Side-chain replacements in a minibinder against 1,4-dihydroxy-2-naphthoyl-CoA hydrolase

The binder covers an exposed β-strand edge, a neighbouring helix and the surrounding loops of 1,4-dihydroxy-2-naphthoyl-CoA hydrolase from Cyanobacteriota. It has 74 residues, and it pairs its first strand with the target's edge while laying its third helix alongside.

Target sequence: MSFTYNRTVRFQDTDAAGVVYFANVLGICHEAYEESLEASSINLKDFFTNPSVAFPIVHASVDFLRPMFVGDKLLISLIPQKIGVEKFEITYEVTVAEVVVAKAITRHVCIDASSRSKQELPDEIVQWLETNRRDAEGAERRRSREIM

Starting binder: GDDDALFRASITIKNPESIPAGERPTEEDLAKGKVEVKITYKPGDPDAERLYRNPRQRRDALVALFLKLMLQRR

Predicted starting complex, target first:
């Protein structure tokens, strides 16, 4: 199964019309990304304050399929994927009661934190990517074998 | 099947090394195309029209959130 994060929509996530403000969906997805790093024993303080390496987001997109309201129980699933020696993407799916309400993508580039030159993904991040890709692929293979 | 999206928003930083470390893109950076923002919505949908009332404001909010996420600070 892909990594999942449970998140109840809070009042502060919504705008004057009572629906989740669109920019806040990316913030909620970022919470899921942080939880996934922690689940792989990556310390968040060390990761986000590392003086040598950083992983800035260089692209993000969101598709809003249904409005989300305060009190909605969100399930955010994510699948990270290596897309180059220095880059990865995360694909997010946000559901409420098994209905997809939003989808998002973020693209991250590994850089030297001082020079800001691109560099290869460190082994710790490659392992995080492989673990989460293997778990998603393993779940798909089990479902395929059950059908056969 | 996600052609039914009420609206879609994206932001891309074309050359992240051109924005100094620890700084956010300025309005000038946006005008020069260093940061590309795209916002589209489903035409004629009442929910999309309600949610998509102020495209400048939505663009600015998206840029602000990206700055927070991209800088890996705060």
């Amino acid at each position: 199964m892909s990594f999942t994060y449970n998140r109840t929509v809070r009042f502060q996530d919504t705008d004057a019309a009572g629906v989740v403000y669109f920019a806040n969906v990316l913030g909620i997805c970022h919470e899921a990304y942080e939880e996934s790093l922690e689940a792989s024993s990556i310390n968040l303080k060390d990761f986000f304050t590392n003086p040598s390496v950083a992983f800035p987001i260089v692209h993000a997109s969101v598709d809003f399929l249904r409005p989300m309201f305060v009190g909605d129980k969100l399930l955010i699933s994510l699948i990270p994927q290596k897309i180059g020696v220095e880059k990865f993407e995360i694909t997010y799916e946000v559901t409420v009661a098994e209905v997809v309400v939003a989808k998002a993508i973020t693209r991250h580039v590994c850089i030297d934190a001082s020079s800001r030159s691109k560099q290869e993904l460190p082994d710790e991040i490659v392992q995080w990517l492989e673990t989460n890709r293997r778990d998603a692929e393993g779940a798909e293979r089990r479902r395929s074998r059950e059908i056969m | 099947g996600d052609d039914d999206a009420l609206f879609r928003a994206s932001i891309t930083i074309k050359n992240p090394e051109s924005i100094p470390a620890g700084e956010r893109p300025t309005e000038e950076d946006l005008a020069k195309g260093k940061v590309e923002v795209k916002i589209t919505y489903k035409p004629g949908d009442p929910d999309a029209e309600r949610l998509y009332r102020n495209p400048r404001q939505r663009r600015d909010a998206l840029v602000a959130l990206f700055l927070k996420l991209m800088l890996q600070r705060r």

All structures and effects described here are computed, with no laboratory measurement behind them. Each mutant is made from the baseline, the best design so far, and compared with it.

1. The first mutant changes S to A at position 18, in a loop with no steady target contact, and L to I at position 69, which rests on target H30 and I57. Predicted affinity increases, and both replacements enter the baseline. A18 stays free and I69 keeps only target H30, so the contacts neither explain the gain nor assign it to one replacement.

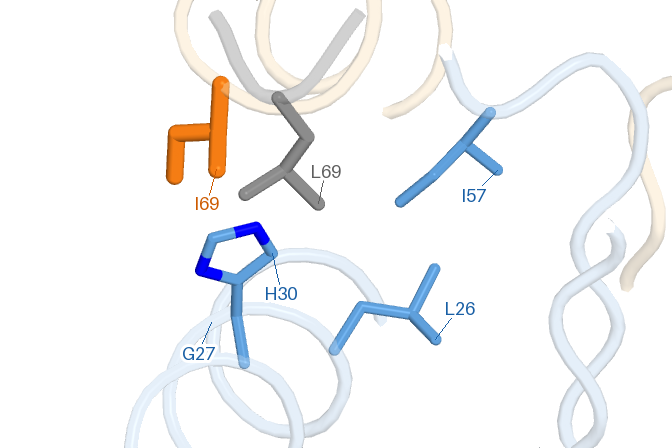
L to I at position 69, with the old side chain gray, the new one orange, and target L26, G27, H30 and I57 blue. Only one of the repeated predictions is pictured each time, with dashes for its possible hydrogen bonds; the text goes by what most predictions agree on, which may be fewer bonds.

2. F to M at position 7 alters a strand residue that lies against target F22 and F64. The replacement is predicted to be neutral and is not kept. Methionine retains both contacts and the backbone hydrogen bond to target F64, suggesting that a flexible nonpolar chain can stand in for the ring.

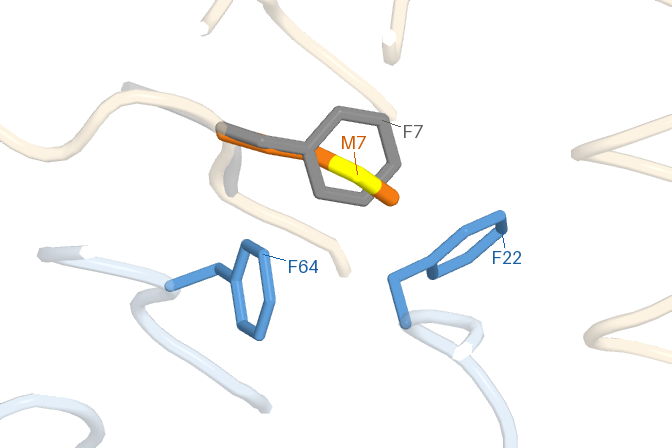
F to M at position 7, beside target F22 and F64.

3. In the third helix, A to V at position 61 enlarges a residue touching target Y21. Predicted affinity holds steady, and the baseline stays. Valine only grazes that ring, and new contacts elsewhere bring no net benefit.

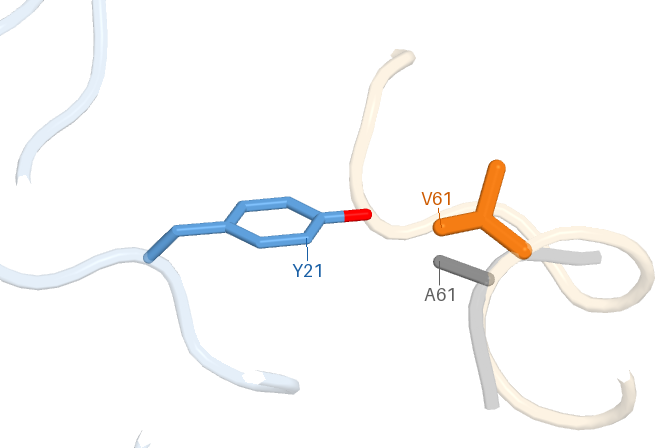
A to V at position 61, beside target Y21.

4. Two replacements come together: L to E at position 65, which contacts target A23 and L26, and Q to R at position 72, which touches target F48 and hydrogen-bonds to the backbone of target F55. The mutant comes out level in the prediction and is set aside. E65 keeps only target A23, while R72 finds no steady partner. Either both changes matter little or their effects cancel.

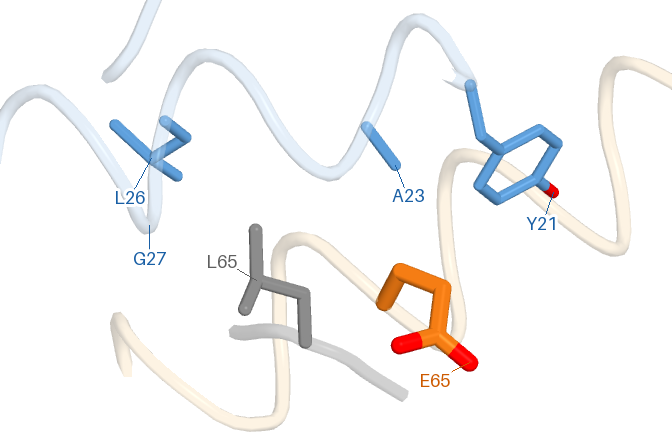
L to E at position 65, near target Y21, A23, L26 and G27.

5. The paired strand receives I to L at position 11 and I to T at position 13. The backbone of I11 hydrogen-bonds to target H59 and A60, and that of I13 to target V58. The pair is predicted to weaken binding and is dropped. L11 loses the bond to target H59, although T13 adds contact with target V58. Leucine's lower strand preference or threonine's polarity could be responsible.

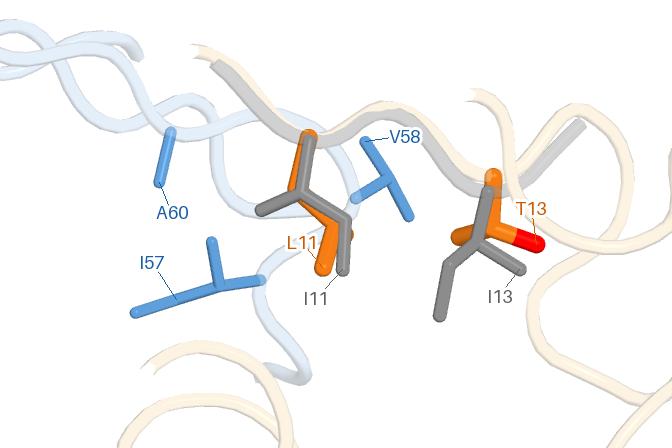
I to L at position 11 and I to T at position 13, with target I57, V58 and A60.

6. D to T at position 2 removes a negative charge near target D63, while L to F at position 6 enlarges a residue that touches target L65 and pairs with the backbone of target F64. Predicted affinity probably decreases, so the baseline stands. T2 only brushes the target, and F6 keeps its backbone bond while spreading over target F64 through P67. The broader contact and the relief of charge repulsion do not account for this result.

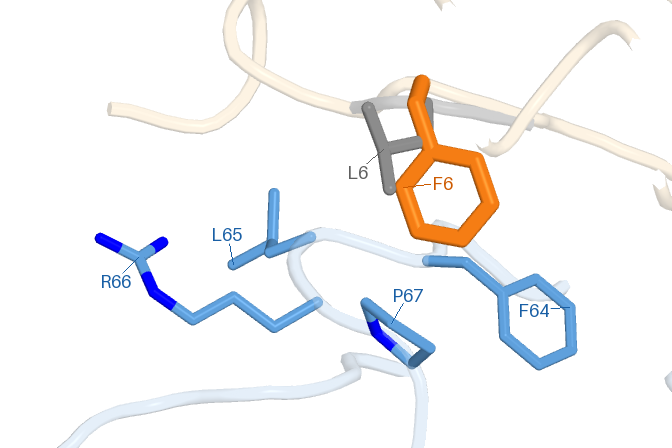
L to F at position 6, with target F64, L65, R66 and P67.

7. This mutant combines R to Y at position 8, which forms a salt bridge with target D63, and I to S at position 69, which touches target H30. The combination is predicted to be neutral and is not adopted. Y8 lies across target S61 and D63, whereas S69 has no steady contact. The ring's packing, or new contacts from binder D2, may offset the losses.

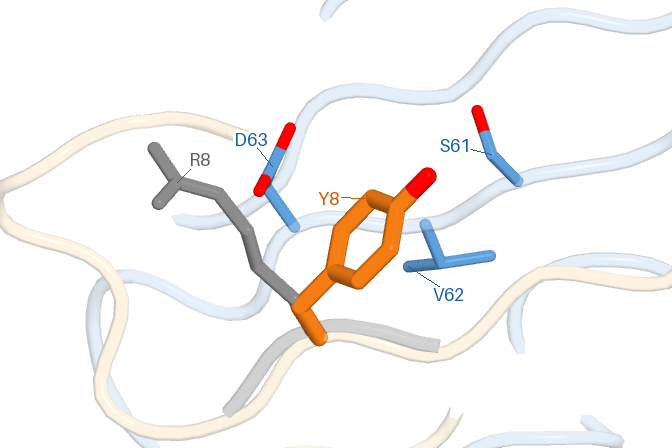
R to Y at position 8, with target S61, V62 and D63.

8. R to L at position 8 is paired with T to Y at position 12. The old residues supply the salt bridge to target D63 and a hydrogen bond to target H59, respectively. Predicted affinity decreases sharply, and the mutant is discarded. Its placement on the target is too uncertain to read contacts from. Removing polar partners at both ends of the strand may be the cause, but neither replacement can be singled out.

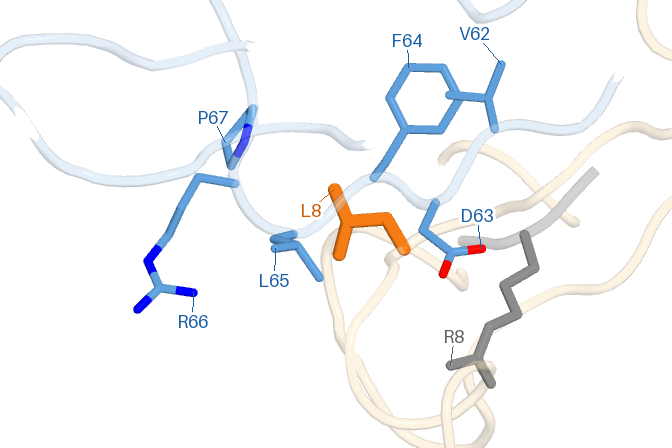
R to L at position 8, superimposed on the baseline pose beside target V62 through P67.

9. L to E at position 65 now appears alone, replacing the leucine against target A23 and L26. It is predicted to strengthen binding and joins the baseline. Glutamate touches only target A23, which leaves the gain unexplained. Comparison with mutant 4 suggests that arginine at position 72 cancels this benefit, perhaps by giving up the glutamine's contacts.

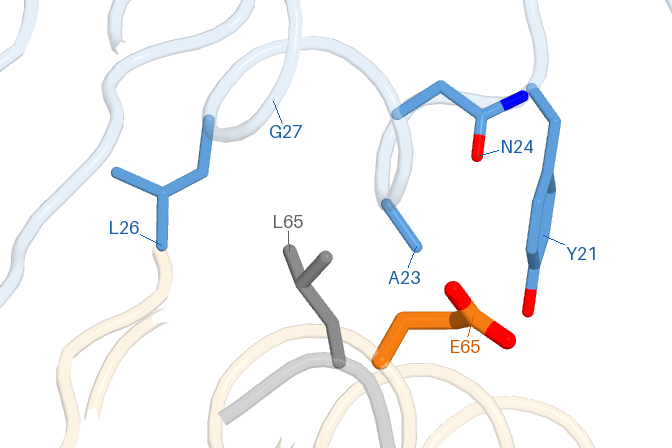
L to E at position 65, among target Y21, A23, N24, L26 and G27.

10. Next come P to S at position 16 and F to Y at position 66. In the current baseline, P16 touches target V58, and F66 sits against target A23, L26 and V62. The mutant comes out behind in the prediction and is not retained. S16 merely skims target K118, Y66 has no steady contact, and binder M70 loses its backbone bond to target I57 and its contact with target A60. A hydroxyl may suit this nonpolar patch poorly, though losing the proline could also contribute.

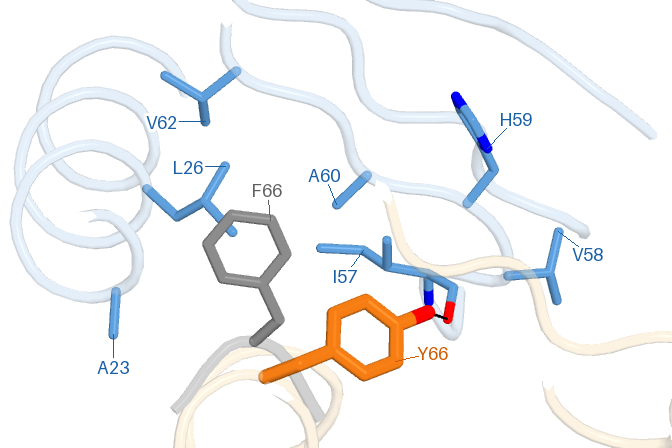
F to Y at position 66, with target A23, L26, I57 through A60, and V62.

11. I to V at position 13 trims one carbon from a residue whose backbone pairs with target V58. The replacement is predicted to be strongly deleterious, so isoleucine stays. Valine keeps the bond and even adds contact with that residue. The contacts offer no explanation for so large a loss.

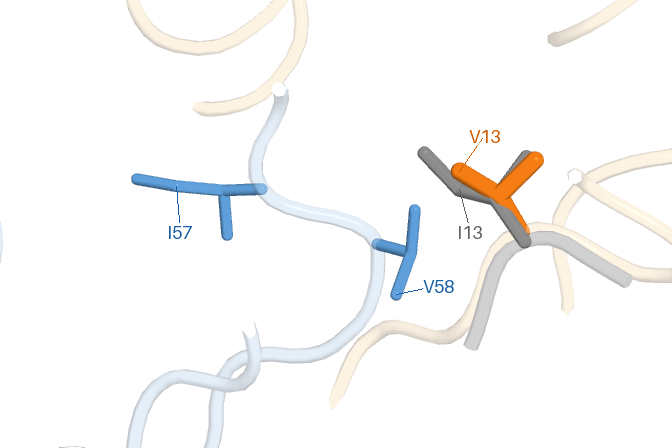
I to V at position 13, beside target I57 and V58.

12. In the loop after the strand, P to L at position 16 changes a residue touching only target V58. This mutant comes out ahead in the prediction and becomes the baseline. Leucine reaches target P56, V58, I111 and R116, while binder E17 gains contact with target R116 and binder I19 forms a backbone hydrogen bond to it. The longer side chain probably fills a largely nonpolar patch, and removing proline may let the loop settle closer.

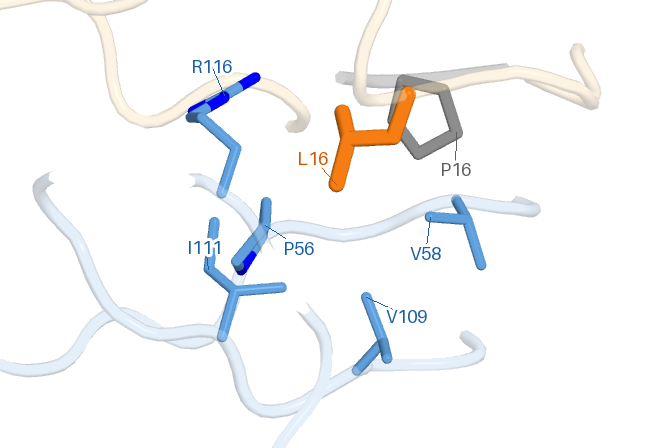
P to L at position 16, with target P56, V58, V109, I111 and R116.

13. S to E at position 10 puts a charge on the strand residue facing target S61. Predicted affinity is essentially unchanged, and serine stays. Glutamate keeps the same contact. Elsewhere, a new hydrogen bond from binder R8 to target S61 may balance a lost salt bridge from binder R58 to target D15.

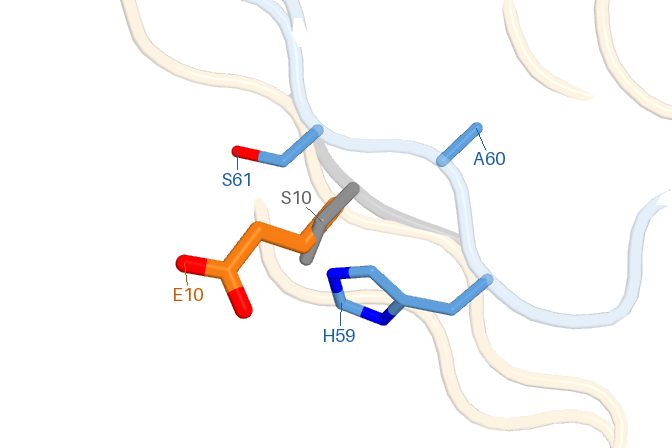
S to E at position 10, with target H59, A60 and S61.

14. E to Y at position 17 replaces a loop residue resting on target R116. The change is predicted to weaken binding greatly and is rejected. Tyrosine keeps that contact and hydrogen-bonds to the arginine's backbone, but binder L16 no longer reaches the arginine. The bulky ring may disturb the fit of the loop.

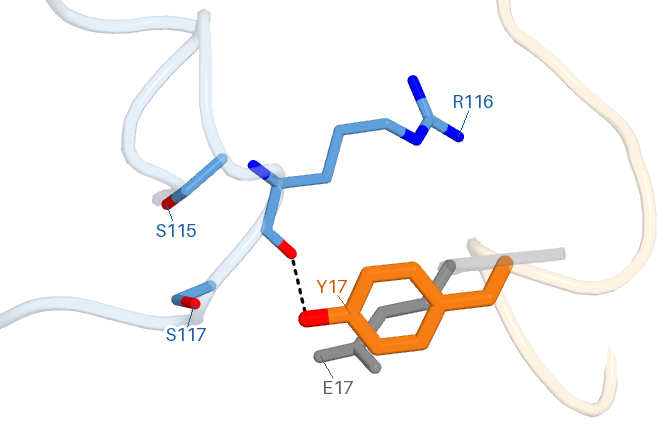
E to Y at position 17, beside target S115, R116 and S117.

15. I to V at position 13, the backbone partner of target V58, is combined with E to K at position 17, which touches target R116. Predicted affinity decreases, and neither is kept. V13 retains its bond, and K17 keeps its contact while adding a hydrogen bond to target S117. However, binder L62, F66 and M70 each lose a contact. Given mutant 11, valine is the likelier cause.

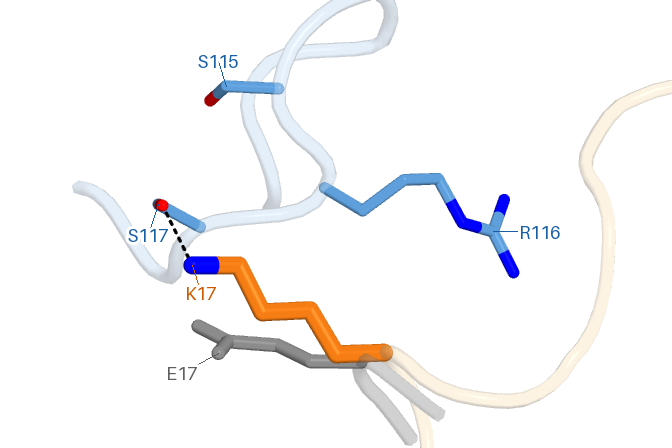
E to K at position 17, with target S115, R116 and S117.

16. L to I at position 62 moves the branch point of a helix side chain lying on target F22 and A23. The prediction puts this mutant level with the baseline, which stays. Isoleucine touches both residues, so the site appears to accept either nonpolar shape.

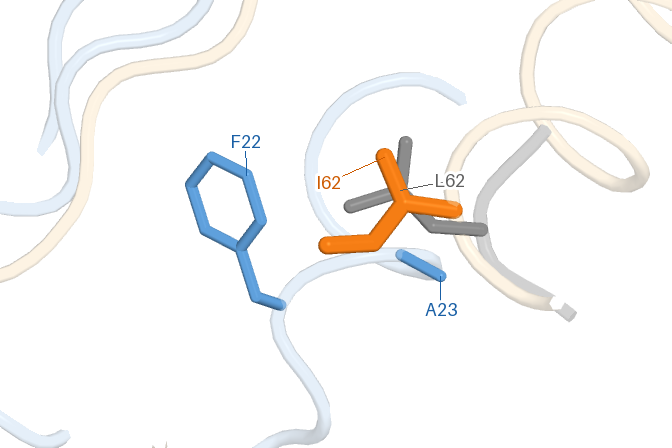
L to I at position 62, beside target F22 and A23.

17. I to Y at position 11 places a ring on the residue whose backbone pairs with target A60. The mutant falls far behind in the prediction and is dropped. The backbone bond survives, but binder A9 loses target F22, and binder L16 and E17 lose target R116. Other contacts appear, suggesting that the ring shifts the binder into a poorer fit.

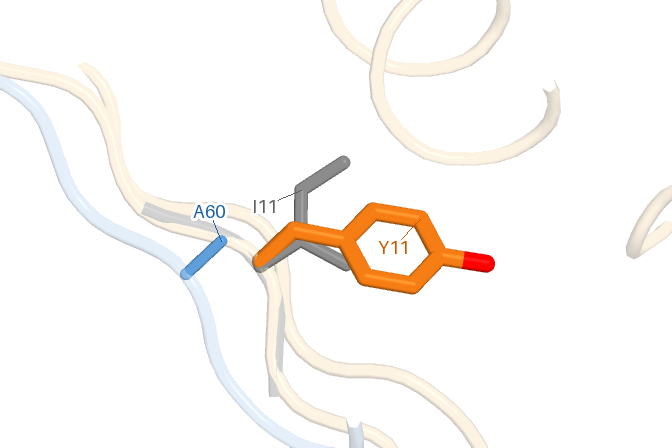
I to Y at position 11, beside target A60.

18. E to K at position 17, made alone, reverses the charge next to target R116. It is predicted to be neutral, and glutamate remains. Lysine trades that contact for a hydrogen bond to target S117. A negative charge therefore seems unnecessary here, which again points to valine as the liability in mutant 15.

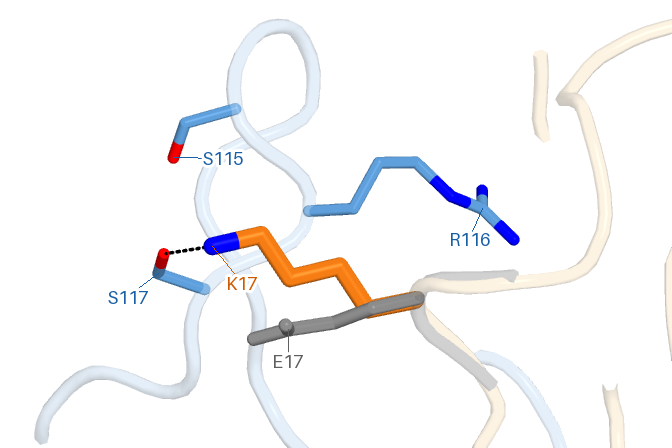
E to K at position 17, near target S115, R116 and S117.

The best design is mutant 12, whose predicted affinity is far above that of the start. It carries P to L at position 16, S to A at position 18, L to E at position 65 and L to I at position 69.

Final binder: GDDDALFRASITIKNLEAIPAGERPTEEDLAKGKVEVKITYKPGDPDAERLYRNPRQRRDALVAEFLKIMLQRR

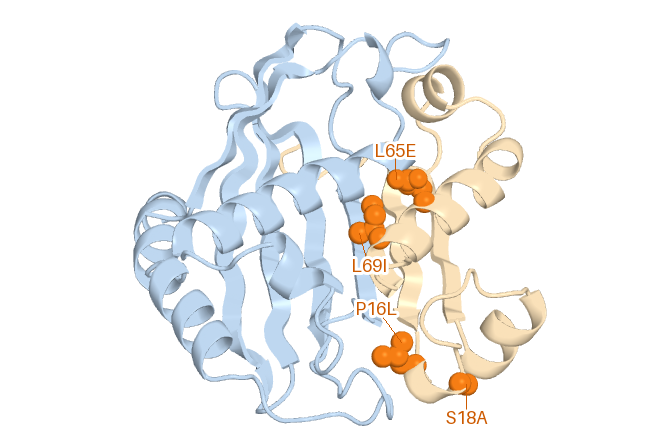
The final complex, with the target pale blue, the binder pale orange, and side chains that differ from the start as orange spheres.

The predictions favor a binder whose positions 6 to 13 pair with the target strand from V58 to F64. They favor isoleucine at positions 11 and 13 and accept phenylalanine or methionine at position 7. In the following loop, leucine at position 16 suits the patch around target P56, V58 and I111, while position 17 takes a long, flexible side chain of either charge. Along the helix, they favor leucine or isoleucine at position 62 and glutamate at position 65. Keeping binder F66 and Q72 also appears preferable, though that evidence comes from paired replacements.

The predictions argue most strongly against tyrosine at position 11 or 17, valine at position 13, and leucine at position 8 combined with tyrosine at position 12. Several of these add contacts, so touching more of this target does not by itself raise predicted affinity.